# Editing an antibody against a gamma-glutamylcyclotransferase family protein

The target is a gamma-glutamylcyclotransferase family protein from an Alphaproteobacteria bacterium.

Target sequence: MHNIFVYGTLKRGYPNFDTGMGGTAFVGAYRTVELYPLVIGGPWLSPNLIDEPGVGHQVTGEIFTATDEAVEFLDHFEMTHIAIGYRRVERSFEALDGDTVTTAWVYVRDRENIDGAIEELTDTYPLDQRYIIPSKRPKT

Starting antibody Fv, numbered sequentially along VH and along VL: VH: EVQLVESGGGLVQPGKSLKLSCEASGFTFSDYSMHWVRQAPGRGLESVAYIKYDSSTIKYADAVKGRFTVSRDNAKNLLFLQMNILKSEDTAMYYCARDLRGLDYWGQGTMVTVSS VL: DIQMTQSPSSLPASLGDRVTINCQASQDTFNLVNWYQQKPGKAPKLLIYYASNLADGVPSRFSGSGSGRDSSFTISSLESEDIGSYYCQQMGFSRSTFGPGTKLEIK

Modelled complex:
């Protein structure tokens, strides 16, 4: 079993939760221990946690426990096998009540891999109607 | 247009070596993980090898471990399969394929026949 | 390694038939199952990815579903161009594996 922190479209009530987090168990609401930039960018207007610790904000999200199989699905879903896709890394998170710190895997991006304009967020990714779900994307 | 073109197949004797190539065009090759998949005549598809876009992860079928080596040259848009100590059971059409969401583009294959 | 089985191995069918091919994995695949069509003498073509998503350009008469270890592939109304072999593939742990295939033939 592994802890997975999600901050974007995989959060409960968000467009990709049902597809991506099936077979996982909700743990709680958390935020990053370090500051990170959180941006909307790329051709699908996806949320991106930028791997630049110490810059930006403590980003809020949710931790789930996941089996090895669920993590392998998420690795494919987040396109970690594509060079400009997300990377899975281990980082530290604190419960929103501030009492508990744990480690979890999280999917991050490198800033140079985000094509086009970016929109800076603060601590939270809101439900964003502009996001283009995978089923509506052109194939190339 | 996306194209993958395999080459280097042929007739070889058991115990010999052969190197296959796959030339990619129409996409940024260095962004994609790649697969080798083979098909013996009249048989089904069999995964042979996987290589991540940066070569940091490489995986092989049990039947070829220690004998086959997958590699890539991203500057030249080339994928390779070095096949050593060939056996009759390695006789197959060998395909290279691009990994996106599934194997979305395949070459037409190159035939390898291992026979005395 | 995840082993894949496929049934039936051979499927004679008539034009217009509803055709279903089943695939079973030795463990939960989390819907990381793809379906390919292969016409004689040609390379395989991706039809369905991640259990139920149509690949680009694939007609809507093709569909797929999956749950746990089980996946199915359906052609709602068989056309003559659909004749060929069909393979499921899991892309789970470690390395990918294919099912043994189903040969779809005209009765």
């Amino acid at each position: 079993m592994h802890n997975i922190f999600v901050y974007g479209t995989l959060k409960r009530g968000y467009p990709n939760f049902d597809t991506g987090m099936g077979g996982t168990a909700f743990v709680g609401a958390y935020r990053t221990v370090e500051l990170y930039p959180l941006v909307i960018g790329g051709p699908w207007l996806s949320p991106n946690l930028i791997d630049e610790p110490g810059v930006g904000h403590q980003v809020t999200g949710e931790i789930f426990t996941a089996t090895d199989e669920a993590v392998e699905f998420l690795d494919h879903f987040e396109m970690t096998h594509i060079a400009i896709g997300y990377r899975r890394v281990e980082r530290s998170f604190e419960a929103l009540d501030g009492d508990t710190v744990t480690t979890a895997w999280v999917y991050v991006r490198d800033r140079e891999n985000i094509d086009g304009a970016i929109e800076e967020l603060t601590d939270t990714y809101p439900l964003d109607q502009r996001y283009i779900i995978p089923s509506k994307r052109p194939k190339t | 247009e996306v194209q993958l073109v395999e080459s280097g197949g042929g007739l070889v004797q058991p115990g010999k070596s052969l190197k296959l190539s796959c030339e990619a065009s129409g996409f940024t090759f260095s962004d994609y993980s790649m697969h080798w998949v083979r098909q013996a005549p009249g048989r089904g598809l069999e995964s042979v090898a996987y290589i991540k876009y940066d070569s940091s992860t490489i995986k092989y079928a049990d039947a070829v471990k220690g004998r086959f080596t997958v590699s890539r040259d991203n500057a030249k848009n080339l994928l390779f399969l070095q096949m050593n100590i060939l056996k009759s059971e390695d006789t197959a059409m060998y395909y290279c394929a691009r990994d996106l969401r599934g194997l979305d583009y395949w070459g037409q294959g190159t035939m390898v026949t291992v026979s005395s | 390694d995840i082993q894949m089985t496929q049934s039936p191995s051979s499927l004679p069918a008539s034009l217009g038939d509803r055709v279903t091919i089943n695939c079973q994995a030795s463990q939960d695949t989390f819907n990381l199952v793809n379906w390919y069509q292969q016409k004689p003498g040609k390379a395989p073509k991706l039809l369905i990815y991640y259990a139920s998503n149509l690949a680009d350009g694939v007609p809507s008469r093709f569909s797929g579903s999956g749950s746990g270890r089980d996946s199915s592939f359906t052609i709602s109304s068989l056309e003559s161009e659909d004749i060929g072999s069909y393979y499921c593939q899991q892309m789970g742990f470690s390395r990918s594996t294919f099912g043994p295939g189903t040969k779809l033939e005209i009765k």

Every structure and outcome here comes from computation, and none has been measured.

## Step 1: VH 53 and VL 30

Changing VH tyrosine 53 to histidine and VL phenylalanine 30 to asparagine gives a design that scores below the start. Originally, VH Tyr53 in CDR-H2 lies against target His81, Ile82 and Ala83, while VL Phe30 in CDR-L1 meets target Glu69 and Phe73. The variant has no reliable placement on the target. Both replacements are smaller and more polar, so either could cost nonpolar contact. The start remains the current lead.

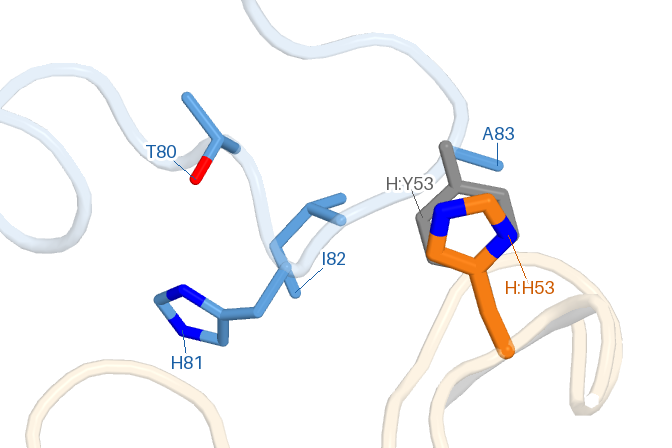
VH tyrosine 53 (gray) to histidine (orange), with target Thr80, His81, Ile82 and Ala83 in blue. Each close-up shows one of several predicted models, with close polar atoms joined by dashes; some don't hold up in repeat predictions, and the text doesn't count them.

## Step 2: VH 99 and VL 32

VH aspartate 99 to glycine, paired with VL leucine 32 to tyrosine, is far inferior by the score. In the current lead, VH Asp99 in CDR-H3 touches target His81, and VL Leu32 rests on target Phe73 and His76. Glycine may loosen the loop, or tyrosine may crowd the target's rings, but the new complex is too uncertain to tell. Neither edit is kept.

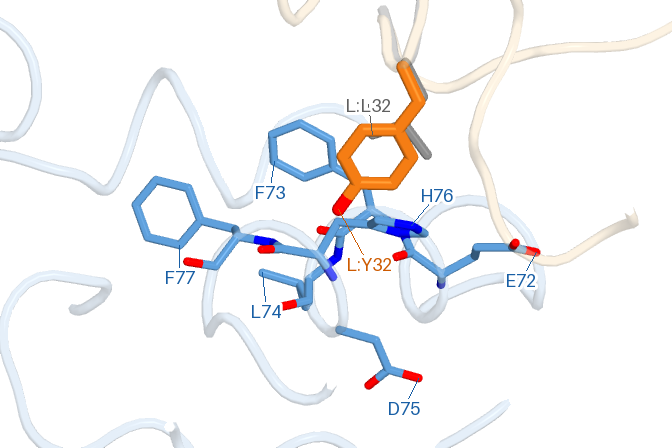
VL leucine 32 to tyrosine, overlaid on the earlier pose, near target Phe73 and His76.

## Step 3: VH 53 and VL 50

Together, VH tyrosine 53 to valine and VL tyrosine 50 to serine are predicted to diminish binding sharply. Two rings disappear: one covering target His81 to Ala83, and one in CDR-L2 that only grazes target His76. No dependable pose emerges. The VH ring's broader contact makes it the likelier loss, and both edits are dropped.

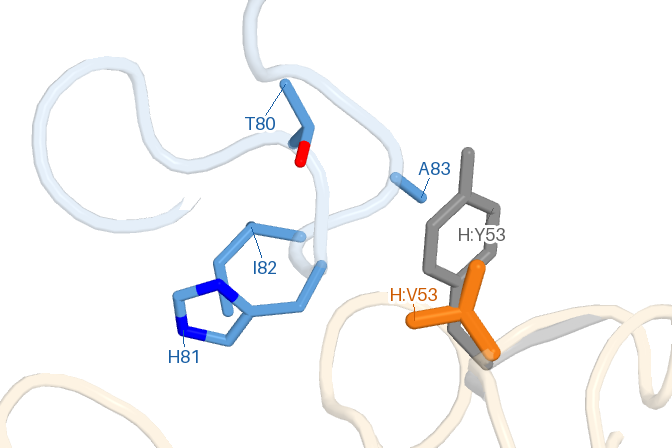
VH tyrosine 53 to valine, overlaid on the earlier pose, beside target Thr80 to Ala83.

## Step 4: VH 53

On its own, VH tyrosine 53 to aspartate scores far below the current lead and is discarded. The antibody again lacks a convincing placement, and this time a single edit is responsible. A short, charged side chain is probably a poor substitute for a broad ring against target His81, Ile82 and Ala83.

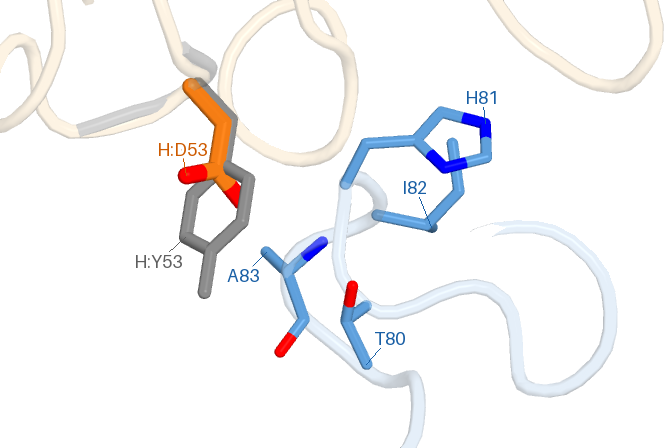
VH tyrosine 53 to aspartate, overlaid on the earlier pose, beside target Thr80 to Ala83.

## Step 5: VL 28

VL aspartate 28 to phenylalanine is predicted to boost binding, and the variant becomes the current lead. The edit trades a negative charge in CDR-L1 for a nonpolar ring. Neither side chain touches the target consistently, so the contacts leave this gain unexplained.

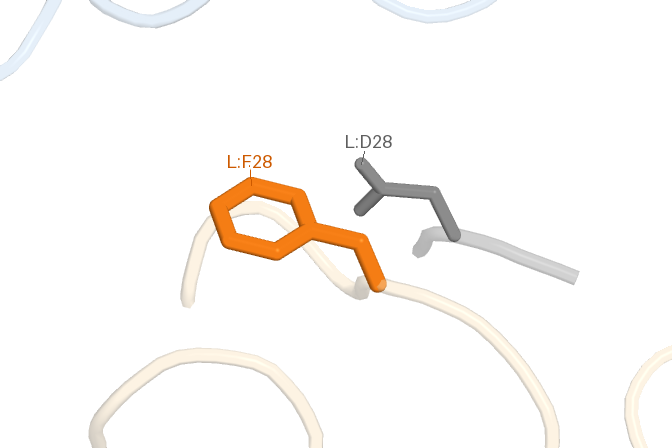
VL aspartate 28 to phenylalanine, with no target residue close enough to draw.

## Step 6: VH 50 and VL 30

With VH tyrosine 50 to histidine and VL phenylalanine 30 to leucine, the design scores far below the current lead. Beforehand, VH Tyr50 just brushes target His81, and VL Phe30 sits against target Glu69, Ala70 and Phe73. Both side chains shrink, and without a trustworthy pose the loss cannot be assigned to either. The pair is set aside.

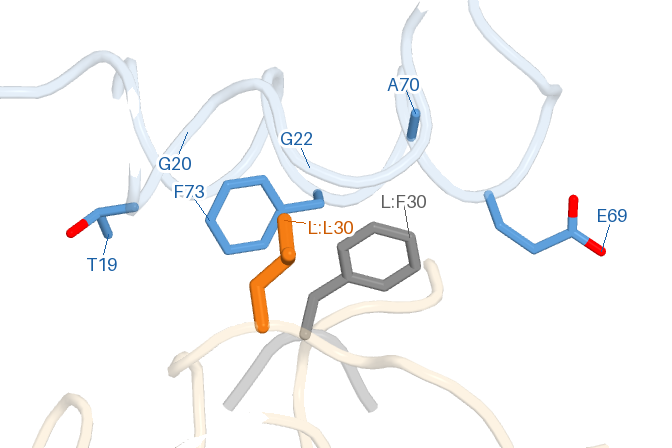
VL phenylalanine 30 to leucine, near target Glu69, Ala70 and Phe73.

## Step 7: VH 59 and VL 93

The combination of VH lysine 59 to leucine and VL phenylalanine 93 to tyrosine is greatly inferior by the score. In the current lead, VH Lys59 forms a salt bridge with target Glu72. VL Phe93 in CDR-L3 hydrogen-bonds to the same glutamate through its backbone and leans on target Glu69. Leucine cannot keep the salt bridge, a plausible cost, though the pose is unresolved and tyrosine's hydroxyl may also matter. Neither edit stays.

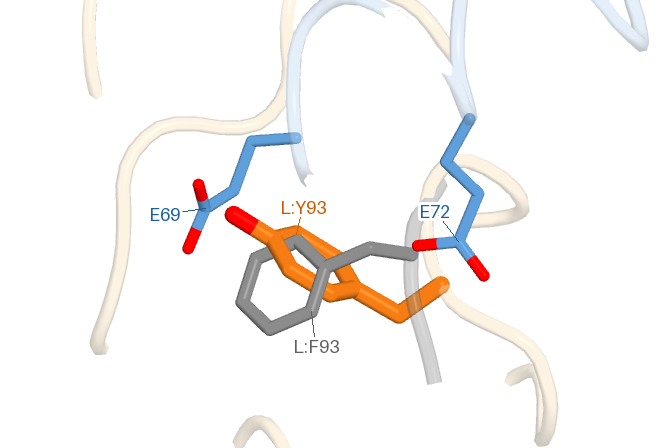
VL phenylalanine 93 to tyrosine, with target Glu69 and Glu72.

## Step 8: VH 101 and VL 53

Changing VH arginine 101 to tyrosine and VL asparagine 53 to tyrosine yields a design that scores above the current lead and replaces it. VH Arg101 touches target Met79 but holds its positive charge near target Arg137. Tyrosine keeps the methionine contact, adds target Lys139 and presumably relieves the repulsion. VL Tyr53 reaches target Pro134 and Ser135, where asparagine has no lasting contact.

Elsewhere, VH Asp99 gains a hydrogen bond to target His76, VL Tyr49 gains one to the backbone of target Pro134, and VL Tyr50 meets target Phe77. In exchange, VL Asp56 leaves target Thr140, and CDR-L3 loses backbone bonds to target Glu72 and His76. Either edit could drive the net gain.

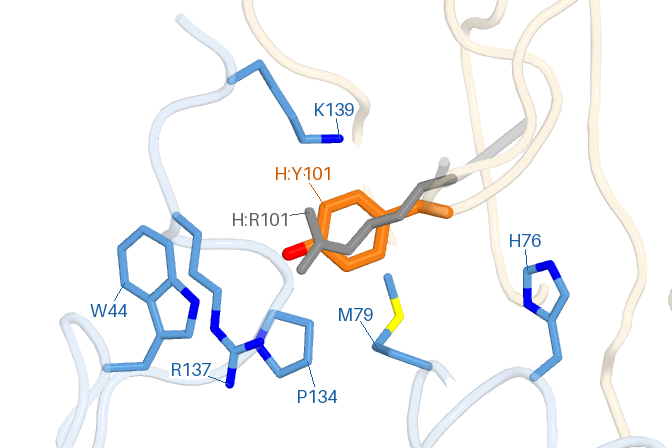
VH arginine 101 to tyrosine, near target Met79, Arg137 and Lys139.

## Step 9: VH 33, VH 101 and VL 94

VH serine 33 to phenylalanine, VH tyrosine 101 to histidine and VL serine 94 to threonine are jointly predicted to diminish binding greatly. In the current lead, VH Ser33 in CDR-H1 hydrogen-bonds to the backbone of target His81, VH Tyr101 contacts target Met79 and Lys139, and VL Ser94 bonds to target Glu72. A bulky ring in place of the closely fitted VH serine is one suspect, but the variant cannot be placed with confidence. All three edits are dropped.

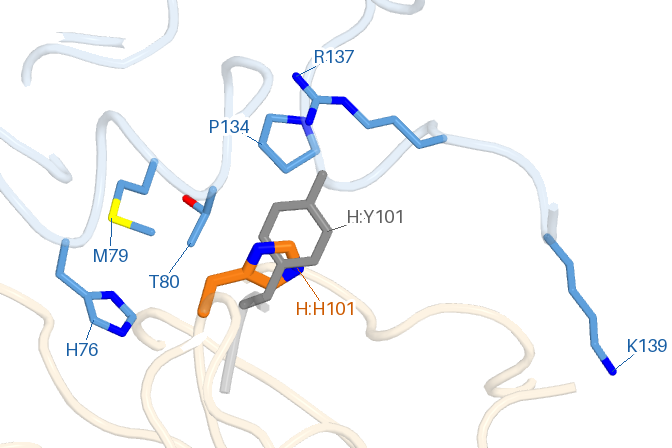
VH tyrosine 101 to histidine, near target Met79, Arg137 and Lys139.

## Step 10: VH 32, VH 99 and VL 49

A variant carrying VH tyrosine 32 to phenylalanine, VH aspartate 99 to glutamate and VL tyrosine 49 to aspartate is inferior by the score and is not retained. The VH edits preserve their contacts, Phe32 with target Ile82 and Glu99 with target His76 and His81. In the framework, VL Asp49 trades the bond to target Pro134 for a salt bridge with target Lys139. VL Asp56 regains target Thr140, while VL Ser94 loses its bond to target Glu72. The new charge pair apparently does not repay the combined costs.

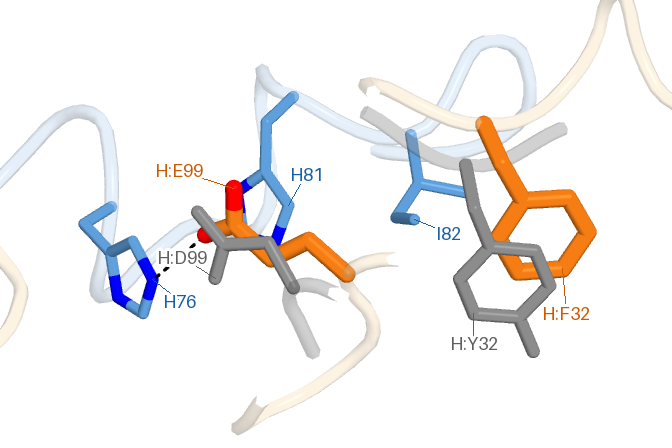
VH aspartate 99 to glutamate and tyrosine 32 to phenylalanine, with target His76, His81 and Ile82.

## Step 11: VH 31 and VH 101

VH aspartate 31 to asparagine, combined with VH tyrosine 101 to proline, scores far below the current lead, which stands. VH Asn31 preserves the backbone bond and contact with target Ala83. VH Pro101 still touches target Met79 but no longer Lys139. Hydrogen bonds from VH Asp99 to target His76 and from VL Ser94 to target Glu72 vanish, although VL Phe93 recovers its backbone bond to that glutamate. Proline's constrained backbone may distort CDR-H3, but the edit is not tested alone.

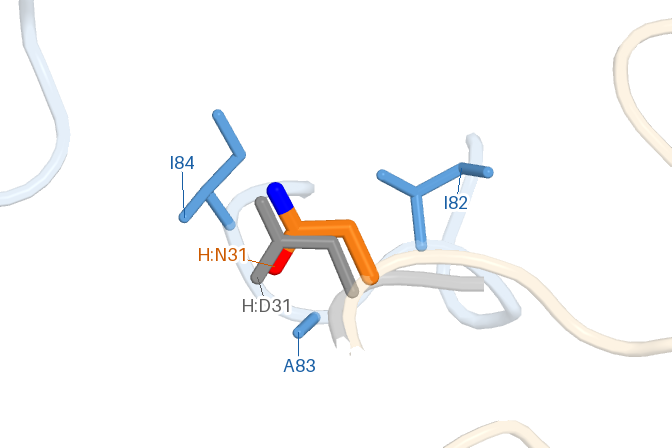
VH aspartate 31 to asparagine, with target Ile82, Ala83 and Ile84.

## Step 12: VL 32 and VL 91

VL leucine 32 to glycine and VL methionine 91 to isoleucine are together predicted to boost binding, and both carry forward. VL Leu32 presses on target Phe73 and His76, whereas glycine only skims Phe73. VL Ile91 now sits against target His76, which methionine hardly reaches. Neighbouring VL Asn31 also gains contact with target Phe73 and a hydrogen bond to the backbone of target Thr19. Removing bulk may let CDR-L1 settle closer while isoleucine takes over the histidine.

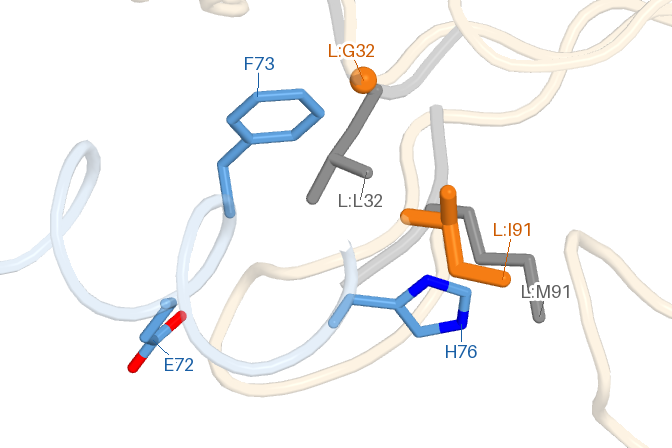
VL leucine 32 to glycine and methionine 91 to isoleucine, with target Glu72, Phe73 and His76.

## Step 13: VH 53, VL 30 and VL 92

With VH tyrosine 53 to phenylalanine, VL phenylalanine 30 to leucine and VL glycine 92 to isoleucine, the design is superior by the score and becomes the current lead. VH Phe53 still covers target His81 to Ala83, suggesting that the large ring matters more than the hydroxyl. VL Leu30 keeps target Gly22, Glu69 and Ala70 but gives up Gly23 and Phe73. VL Ile92 adds a faint touch of target Glu69 to that of Glu72.

These modest shifts do not reveal the source of the gain. Tolerance of VL Leu30 hints that VH His50 is the problem in step 6, though the surrounding design has changed.

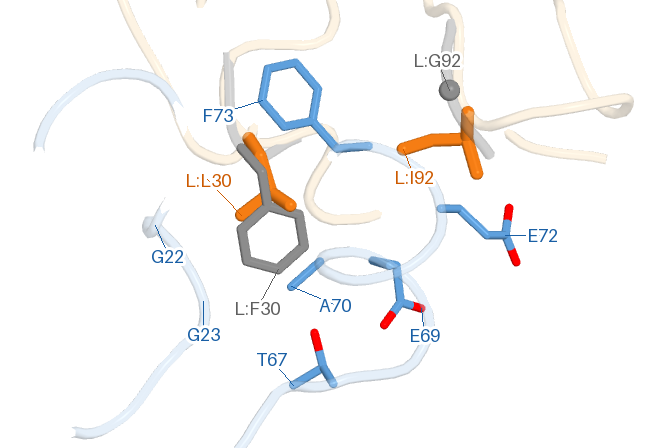
VL phenylalanine 30 to leucine and glycine 92 to isoleucine, near target Gly22, Glu69, Ala70 and Glu72.

## Step 14: VH 100

VH leucine 100 to glutamate scores about level with the current lead, so leucine stays. Both residues hydrogen-bond through their backbone to target His81. Glutamate loses contact with target Ile82 but adds a backbone bond to target His76, and VL Phe93 reaches target His81. The gains and loss seem to cancel.

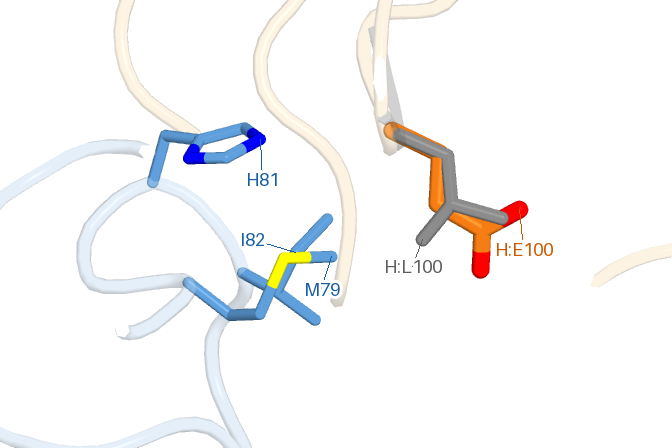
VH leucine 100 to glutamate, with target Met79, His81 and Ile82.

## Step 15: VH 52, VH 55 and VH 100

VH lysine 52 to arginine, VH serine 55 to glycine and VH leucine 100 to glutamate leave predicted binding essentially unchanged. Arginine hydrogen-bonds to the backbone of target Thr80, which lysine merely brushes. VH position 55 has no consistent contact either way, and VH Glu100 repeats its backbone bonds to target His76 and His81. The added bonds bring no evident net benefit, and the edits are not adopted.

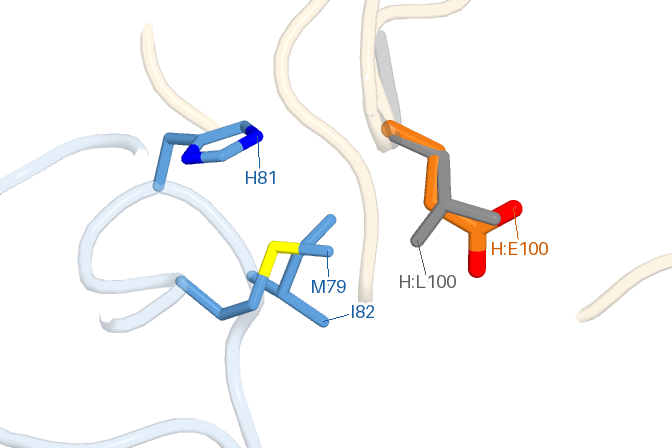
VH leucine 100 to glutamate in this variant, beside target Met79, His81 and Ile82.

## What this target wants from a binder

The best design comes from step 13 and scores far above the start. It carries VH Phe53 and Tyr101, plus VL Phe28, Leu30, Gly32, Tyr53, Ile91 and Ile92, and its interface is predicted with confidence.

Final sequence: VH: EVQLVESGGGLVQPGKSLKLSCEASGFTFSDYSMHWVRQAPGRGLESVAYIKFDSSTIKYADAVKGRFTVSRDNAKNLLFLQMNILKSEDTAMYYCARDLYGLDYWGQGTMVTVSS VL: DIQMTQSPSSLPASLGDRVTINCQASQFTLNGVNWYQQKPGKAPKLLIYYASYLADGVPSRFSGSGSGRDSSFTISSLESEDIGSYYCQQIIFSRSTFGPGTKLEIK

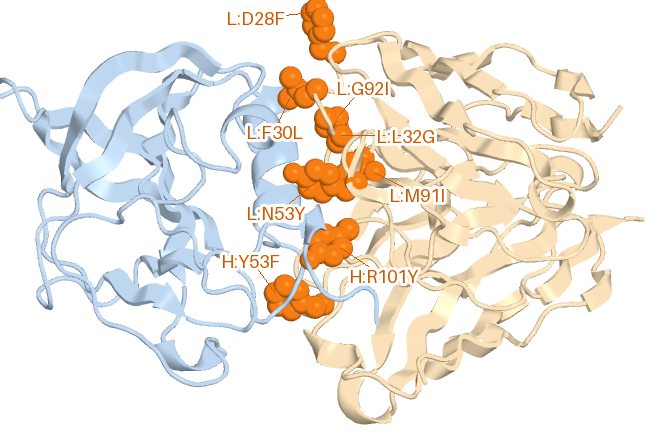
The whole final complex, with the target pale blue, the binder pale orange and side chains that differ from the start as orange spheres.

The predictions favor a close grip on the target loop from His81 to Ala83: hydrogen bonds from VH Asp31, a small VH Ser33 and the backbone of VH 100, with large aromatic rings at VH 32 and 53. VH 100 accepts leucine or glutamate. Near target Met79, Pro134 and Arg137, they favor tyrosines at VH 101 and VL 53, which arrive as a pair. In the final model, these hydrogen-bond to target Arg137 and Thr19, respectively.

Along the target helix from Glu69 to Phe77, the favored arrangement has a nonpolar VL 30, an aromatic VL Tyr50, and a tiny VL 32 paired with a branched VL 91. VH Asp99 and VL Asn31 supply further hydrogen bonds.

The clearest thing to avoid is a short, charged side chain at VH 53. Combined edits also argue, less directly, against bulk at VH 33 or VL 32, positive charge or proline at VH 101, glycine at VH 99, and removing VH Lys59.